Side-chain replacements in a minibinder against a DksA/TraR zinc finger protein

The target was a bacterial zinc finger DksA/TraR C4-type domain-containing protein.

Target sequence: MATKTKEINGLTEQQWQELQKLLEGKRRELVKSIETMRARDMEFDPDDNLEELDQAAINQLQAVQLRVLDKEVKLLREVDRTLAKFDTEEFGLCEGTEEPIGYPRLKVRPWARYSIEYAEEKERLEKQTSSRLPGR

Starting binder sequence: SEEENEQLARDLKIAQRIDKKAQKIAKKIIASGDDSKKARKKLAKALFIIERLKSLIADVKATLKFSNQ

Structure prediction before any mutation:
């Protein structure tokens, strides 16, 4: 085996640094987006609605805003969890198999927890379980 | 997840539909030529809602991009 490659979890040092910077950039985008949405406090107040827009429409907009915020907060948590892995040299390992996830997947989704193969199998099994009665 | 992306796609359609309705309301007031205090207050409310919808639509679109990456 040639020993030219100094890799951490299947990533060259350059790839490691690139992905860390990508995650840090994503974190900054999410923090700014979350702060902006929270600063636009209760923009769809029912008391200020336009008479021709029914109350159900205004309630839908409030629900949309809350769902978007919730999803972004959850993603920020995943990004922070992933960034912590750089401190312990765990970044880039599939949480299901402890084998390398691979640069191609991490370039597209640097917060990925699983290899694409493991993630697809996990989704397939979850779909089988969901189409049967829940439980166990 | 796929379910969350499907909900966000529905959320985008909801926001866009309501935006079109608010735009029509504002256009009707402008076209009426009614310059009363009541009409100006109603127009200001419509324009405020349109601005909020512009921001919300942008946020939903950005969140869909994150989910698809």
């Amino acid at each position: 085996m040639a020993t030219k490659t100094k890799e951490i979890n299947g990533l060259t040092e350059q790839q490691w640094q690139e992905l860390q910077k990508l995650l840090e950039g994503k974190r900054r985008e999410l923090v700014k987006s979350i702060e902006t949405m929270r600063a636009r406090d209760m923009e769809f107040d029912p008391d200020d609605n336009l008479e021709e827009l029914d109350q159900a429409a205004i309630n839908q907009l409030q629900a949309v805003q809350l769902r978007v915020l919730d999803k972004e907060v959850k993603l920020l948590r995943e990004v922070d969890r992933t960034l912590a892995k750089f401190d312990t040299e765990e970044f880039g390992l599939c949480e299901g198999t402890e084998e390398p996830i691979g640069y191609p997947r991490l370039k597209v989704r640097p917060w990925a927890r699983y290899s694409i193969e493991y993630a697809e199998e996990k989704e397939r099994l979850e779909k089988q379980t969901s189409s049967r009665l829940p439980g166990r | 997840s796929e379910e969350e992306n499907e909900q966000l796609a529905r959320d985008l359609k909801i926001a866009q539909r309501i935006d079109k309705k608010a735009q029509k309301i504002a256009k009707k007031i402008i076209a009426s030529g009614d310059d009363s205090k009541k009409a100006r207050k109603k127009l200001a409310k419509a324009l405020f809602i349109i601005e909020r919808l512009k921001s919300l639509i942008a946020d939903v679109k950005a969140t869909l991009k994150f989910s698809n990456q």

All structures and binding outcomes described here were computed rather than measured.

1. The first candidate, Ser1Thr, left predicted binding essentially unchanged. The binder's terminal serine had only grazed target Lys71, and threonine found no lasting partner. The starting design remained the incumbent, the best so far.

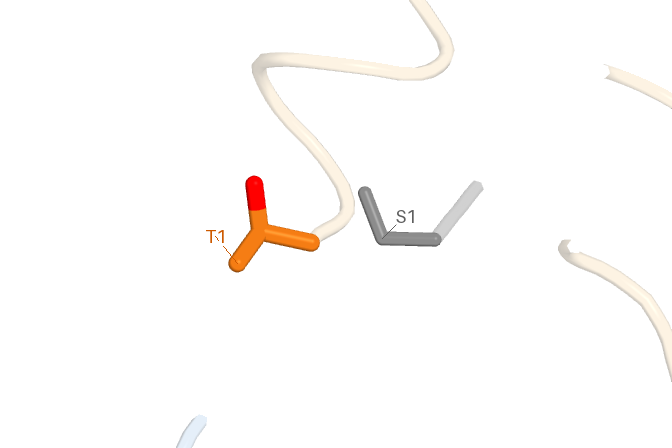
Ser1Thr, with the old side chain gray and the new one orange; target residues, blue in close-ups, were too distant to be drawn here. The close-ups each come from a single predicted structure, whose polar contacts are dashed; the discussion ignores those that don't recur across predictions.

2. Ile14Gln+Arg52Met performed about level with the incumbent in silico and was not kept. In the binder's first helix, Gln14 rested against target Gln60 as isoleucine had. In the second, Met52 reached target Arg40, Met42 and Phe44, where arginine had merely brushed Met42.

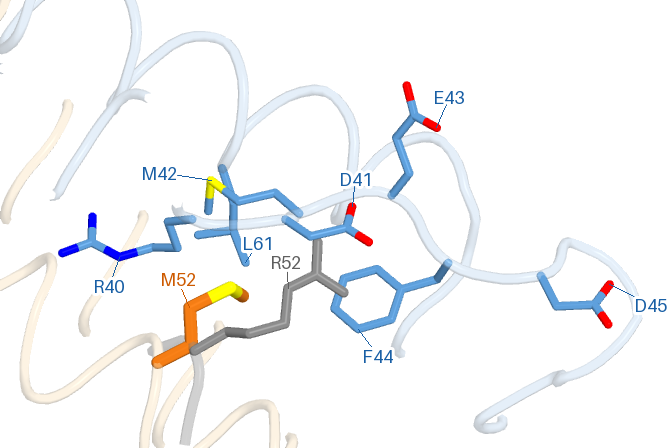
Arg52Met with target residues including Arg40, Met42 and Phe44.

3. Asp11Ile+Asp59His brought a large predicted loss. The binder's aspartates had formed salt bridges, Asp11 with target Arg67 and Asp59 with target Arg40. Removing both charges may have been costly, but the candidate could not be placed reliably on the target.

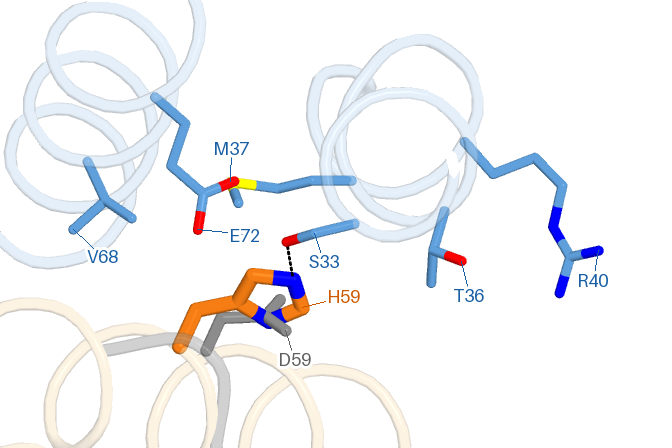
Asp59His with target residues including Met37, Arg40 and Glu72.

4. With Asp11Met+Gln69Tyr, predicted binding was reduced. Methionine could not reproduce the charge pairing of binder Asp11 with target Arg67, and the terminal Gln69 had made a backbone hydrogen bond to target Arg109. No dependable complex emerged, and either replacement could have been responsible.

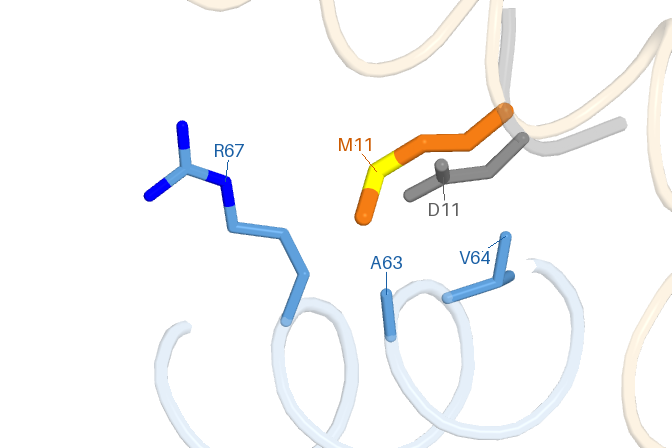
Asp11Met beside target Ala63, Val64 and Arg67.

5. Arg52Lys+Val60Phe made no appreciable predicted difference, so the incumbent stayed. Binder Lys52 met target Met42, while Phe60 added target Val64 to valine's contact with Val68. The binder shifted, however, and its Glu4 lost a salt bridge to target Lys71, one of the changes that perhaps offset the extra packing.

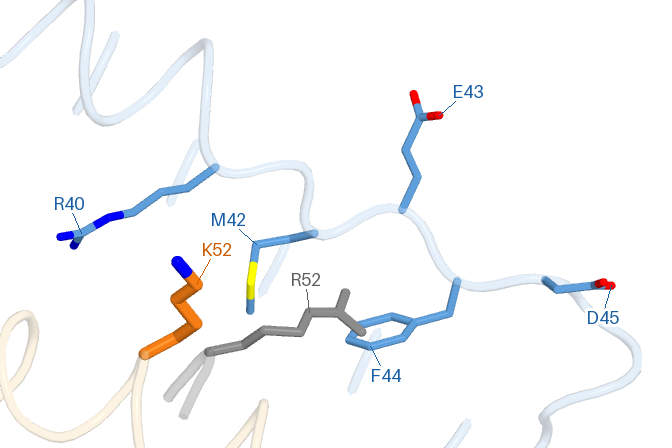
Arg52Lys with target residues including Arg40, Met42 and Glu43.

6. Predicted binding was about the same after Asn5Ser+Ser55Ala. Binder Asn5 and Ser55 had only skimmed target Lys71 and Arg40, respectively, and their smaller successors held no stable contacts. Both positions appeared peripheral.

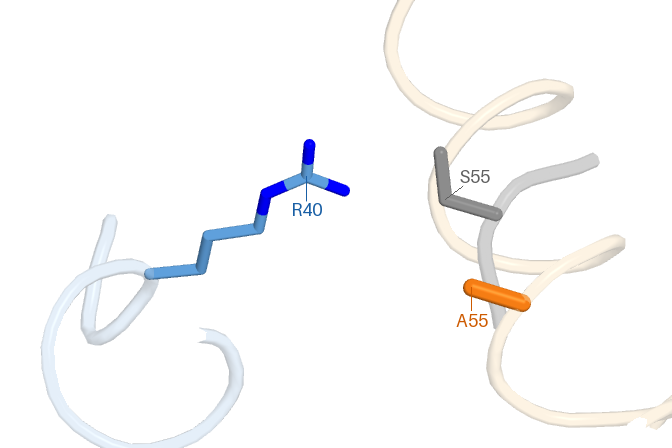
Ser55Ala near target Arg40.

7. Ile18Lys+Leu56Ala underperformed the incumbent by a wide margin in silico. Binder Ile18 had nestled among target Leu53, Ala57 and Leu61, and binder Leu56 against target Val64 and Gln65. The new arrangement was uncertain, but adding a charge on one helix while trimming the other plausibly spoiled this largely hydrophobic packing.

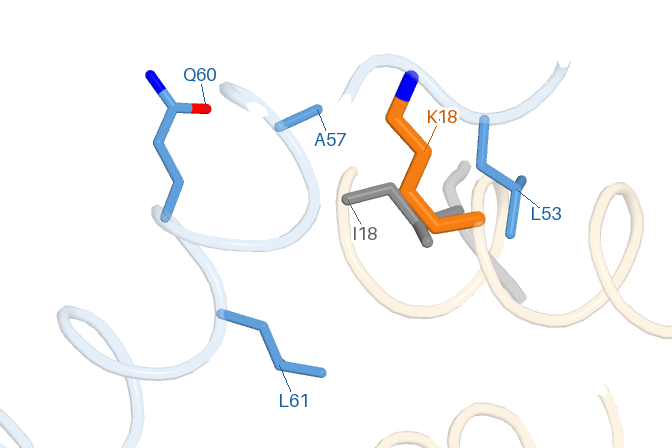
Ile18Lys among target Leu53, Ala57, Gln60 and Leu61.

8. Asp11Val+Ile18Gln gave a predicted loss. Valine removed the charge facing target Arg67, and glutamine put a polar amide where isoleucine had met the target's nonpolar patch. Either mismatch could have mattered, though there was no trustworthy structure in which to check.

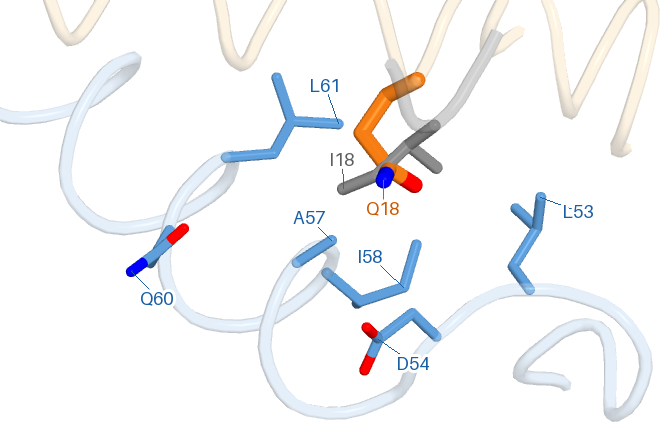
Ile18Gln with target residues including Leu53, Ala57 and Leu61.

9. Asp59Trp+Val60Trp reduced predicted binding. The original binder residues had engaged target Met37, Arg40 and Val68. Two adjacent indole rings may have been too bulky for that surface, although their placement remained unresolved.

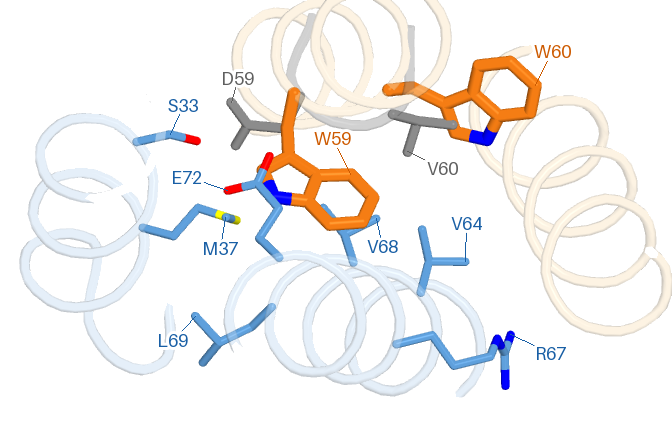
Asp59Trp+Val60Trp laid onto the earlier design's pose, with target residues including Met37, Val64 and Val68.

10. Ile25Ala+Asp59Lys outperformed the starting design in silico and became the incumbent. Binder Ile25 had touched target Leu50, Glu52 and Leu53, whereas alanine kept only Glu52. Binder Lys59 gave up the salt bridge to target Arg40, stayed against Met37 and hydrogen-bonded to Ser33, perhaps thanks to its longer reach. Binder Phe66 also picked up target Trp111. Neither replacement was tested alone.

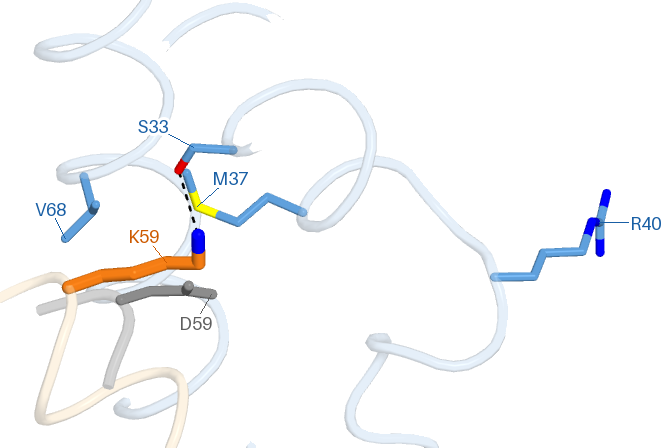
Asp59Lys amid target Ser33, Met37, Arg40 and Val68.

11. Against this new incumbent, Asp11Glu+Arg17Val showed reduced predicted binding. Glutamate preserved the salt bridge to target Arg67, but valine could not supply arginine's hydrogen bond to target Gln60. The bridge from binder Glu4 to target Lys71 also disappeared. Such losses apparently outweighed new contacts with target Glu51 and Glu52.

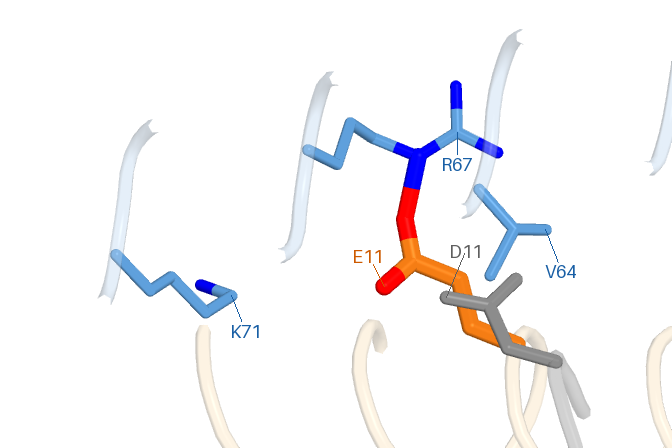
Asp11Glu beside target Val64, Arg67 and Lys71.

12. Leu53Met+Lys59Leu was roughly neutral in silico and was set aside. Binder Met53 retained leucine's contact with target Leu61, while Leu59 traded target Ser33 and Met37 for Val68 and Glu72. A positive charge at binder position 59 therefore seemed dispensable.

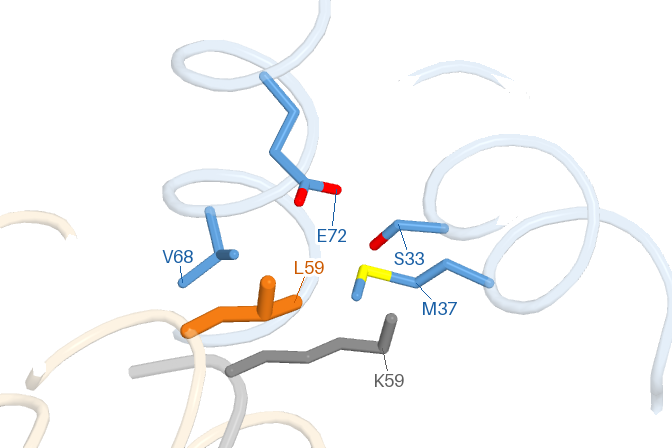
Lys59Leu amid target Ser33, Met37, Val68 and Glu72.

13. A large predicted loss followed Ala15Tyr. This first-helix alanine had scarcely reached target Leu61, whereas tyrosine pressed against both Leu61 and Val64. The binder moved, breaking the links from its Glu4 to target Lys71 and its Arg52 to target Glu43. Despite new contacts elsewhere, the rigid ring probably acted as a wedge.

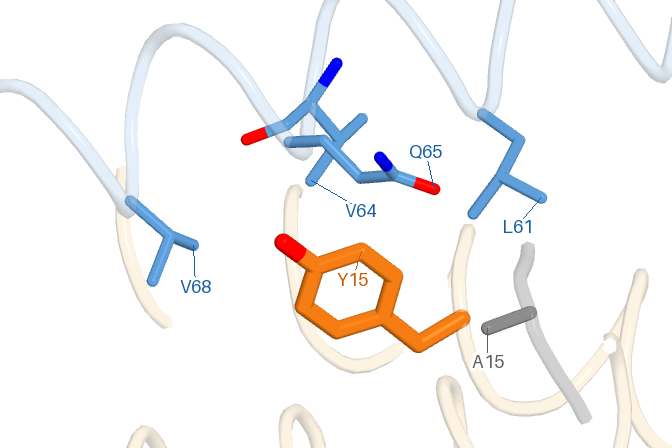
Ala15Tyr with target Leu61, Val64, Gln65 and Val68.

14. Ile14Met left predicted binding about where it was. Methionine kept the contact with target Gln60 and extended to Leu61, but the added packing was not enough to displace the incumbent.

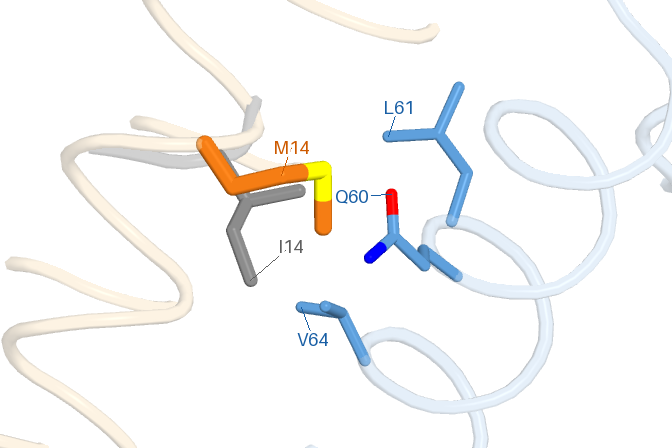
Ile14Met beside target Gln60, Leu61 and Val64.

15. Ala15Arg roughly matched the incumbent in silico and was not adopted. Alanine's faint contact with target Leu61 gave way to no persistent contact at all. Arginine is large too, but its flexible chain could presumably turn away where tyrosine's ring could not.

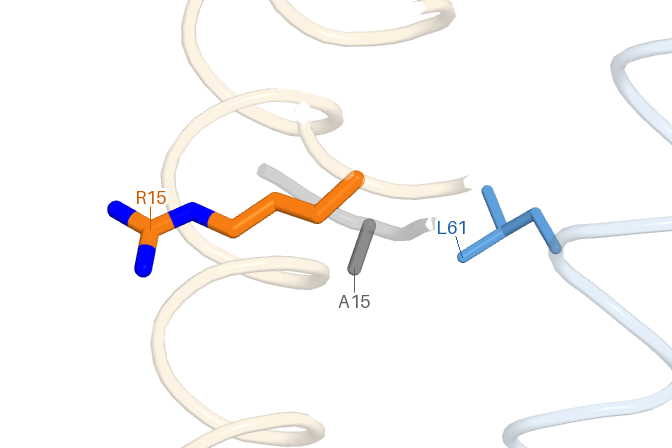
Ala15Arg near target Leu61.

16. Ser67Asn improved predicted binding and was carried into the incumbent. Near the end of the binder's second helix, serine had been in only marginal contact with target Lys71, and asparagine had no regular partner. Elsewhere, binder Asp11, Ile14 and Ile18 gained packing with target Arg67, Val64 and Gln60, respectively, while some contacts with target Leu53 and Glu43 lapsed. The local contacts did not explain the result.

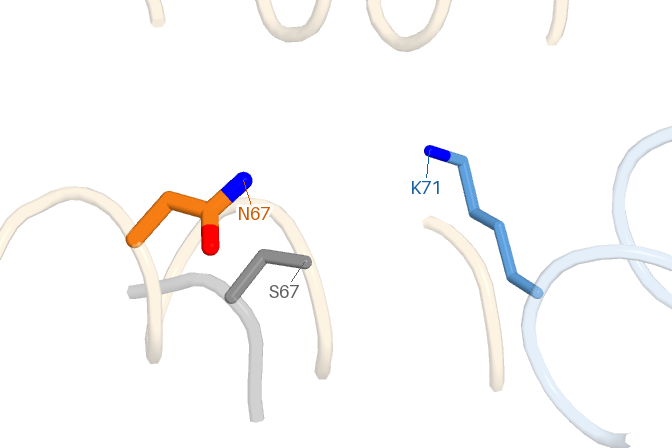
Ser67Asn near target Lys71.

17. Arg52Val+Phe66Leu produced a predicted gain and became the incumbent. Binder Arg52 had hydrogen-bonded to target Gln65 and the Arg40 backbone, whereas valine lay against Arg40 and Met42. Binder Leu66 let go of target Val108, kept Arg109 and Trp111, and added a backbone hydrogen bond to Arg109. Smaller nonpolar side chains may have fitted these target loops more comfortably, but their separate contributions were unknown.

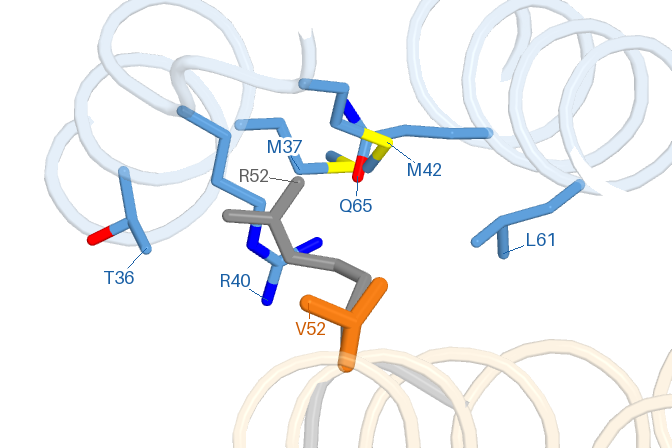
Arg52Val with target residues including Arg40, Met42 and Gln65.

The best design overall carried Ile25Ala+Arg52Val+Asp59Lys+Phe66Leu+Ser67Asn. It far outperformed the starting design in silico, and its interface was predicted with confidence.

Final binder sequence: SEEENEQLARDLKIAQRIDKKAQKAAKKIIASGDDSKKARKKLAKALFIIEVLKSLIAKVKATLKLNNQ

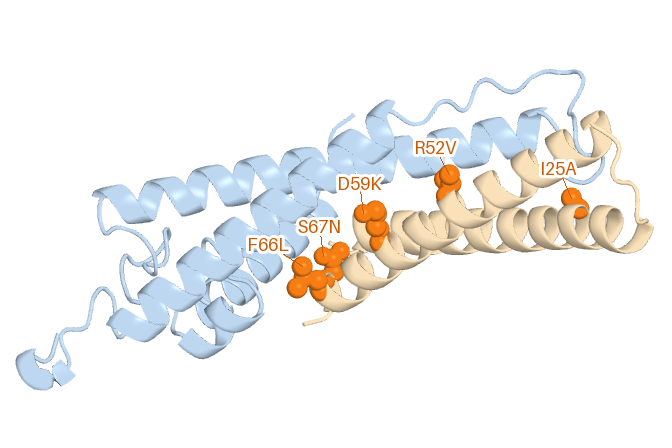
The final complex, with the target pale blue, the binder pale orange and side chains that differ from the start as orange spheres.

The predictions favored a binder that covered the target's helical surface from Leu53 to Val68 with aliphatic side chains, here the binder's Ile18, Ile49, Leu53 and Leu56. Polar contacts flanked that core. Binder Glu4 and Asp11 paired with target Lys71 and Arg67, binder Arg17 hydrogen-bonded to target Gln60, and binder Lys28 met the target's acidic Glu51 and Glu52.

Around these, the favored combination had a small residue at binder position 25, compact nonpolar residues at 52 and 66 facing the target's loops, and asparagine at 67. Lysine at binder position 59 reached target Ser33 and Glu72, although a candidate with leucine there did about as well. Binder position 14 accepted polar and nonpolar side chains alike.

The clearest thing to avoid was a rigid aromatic ring at binder position 15. Predicted binding also fell whenever the binder's Asp11 or Arg17 was replaced, Ile18 became polar or charged, Leu56 was shortened, or positions 59 and 60 both carried tryptophan, though all of this evidence came from paired replacements. Extra contacts alone were no assurance of a predicted gain, and the favored designs kept both the hydrophobic core and the complementary charges beside it.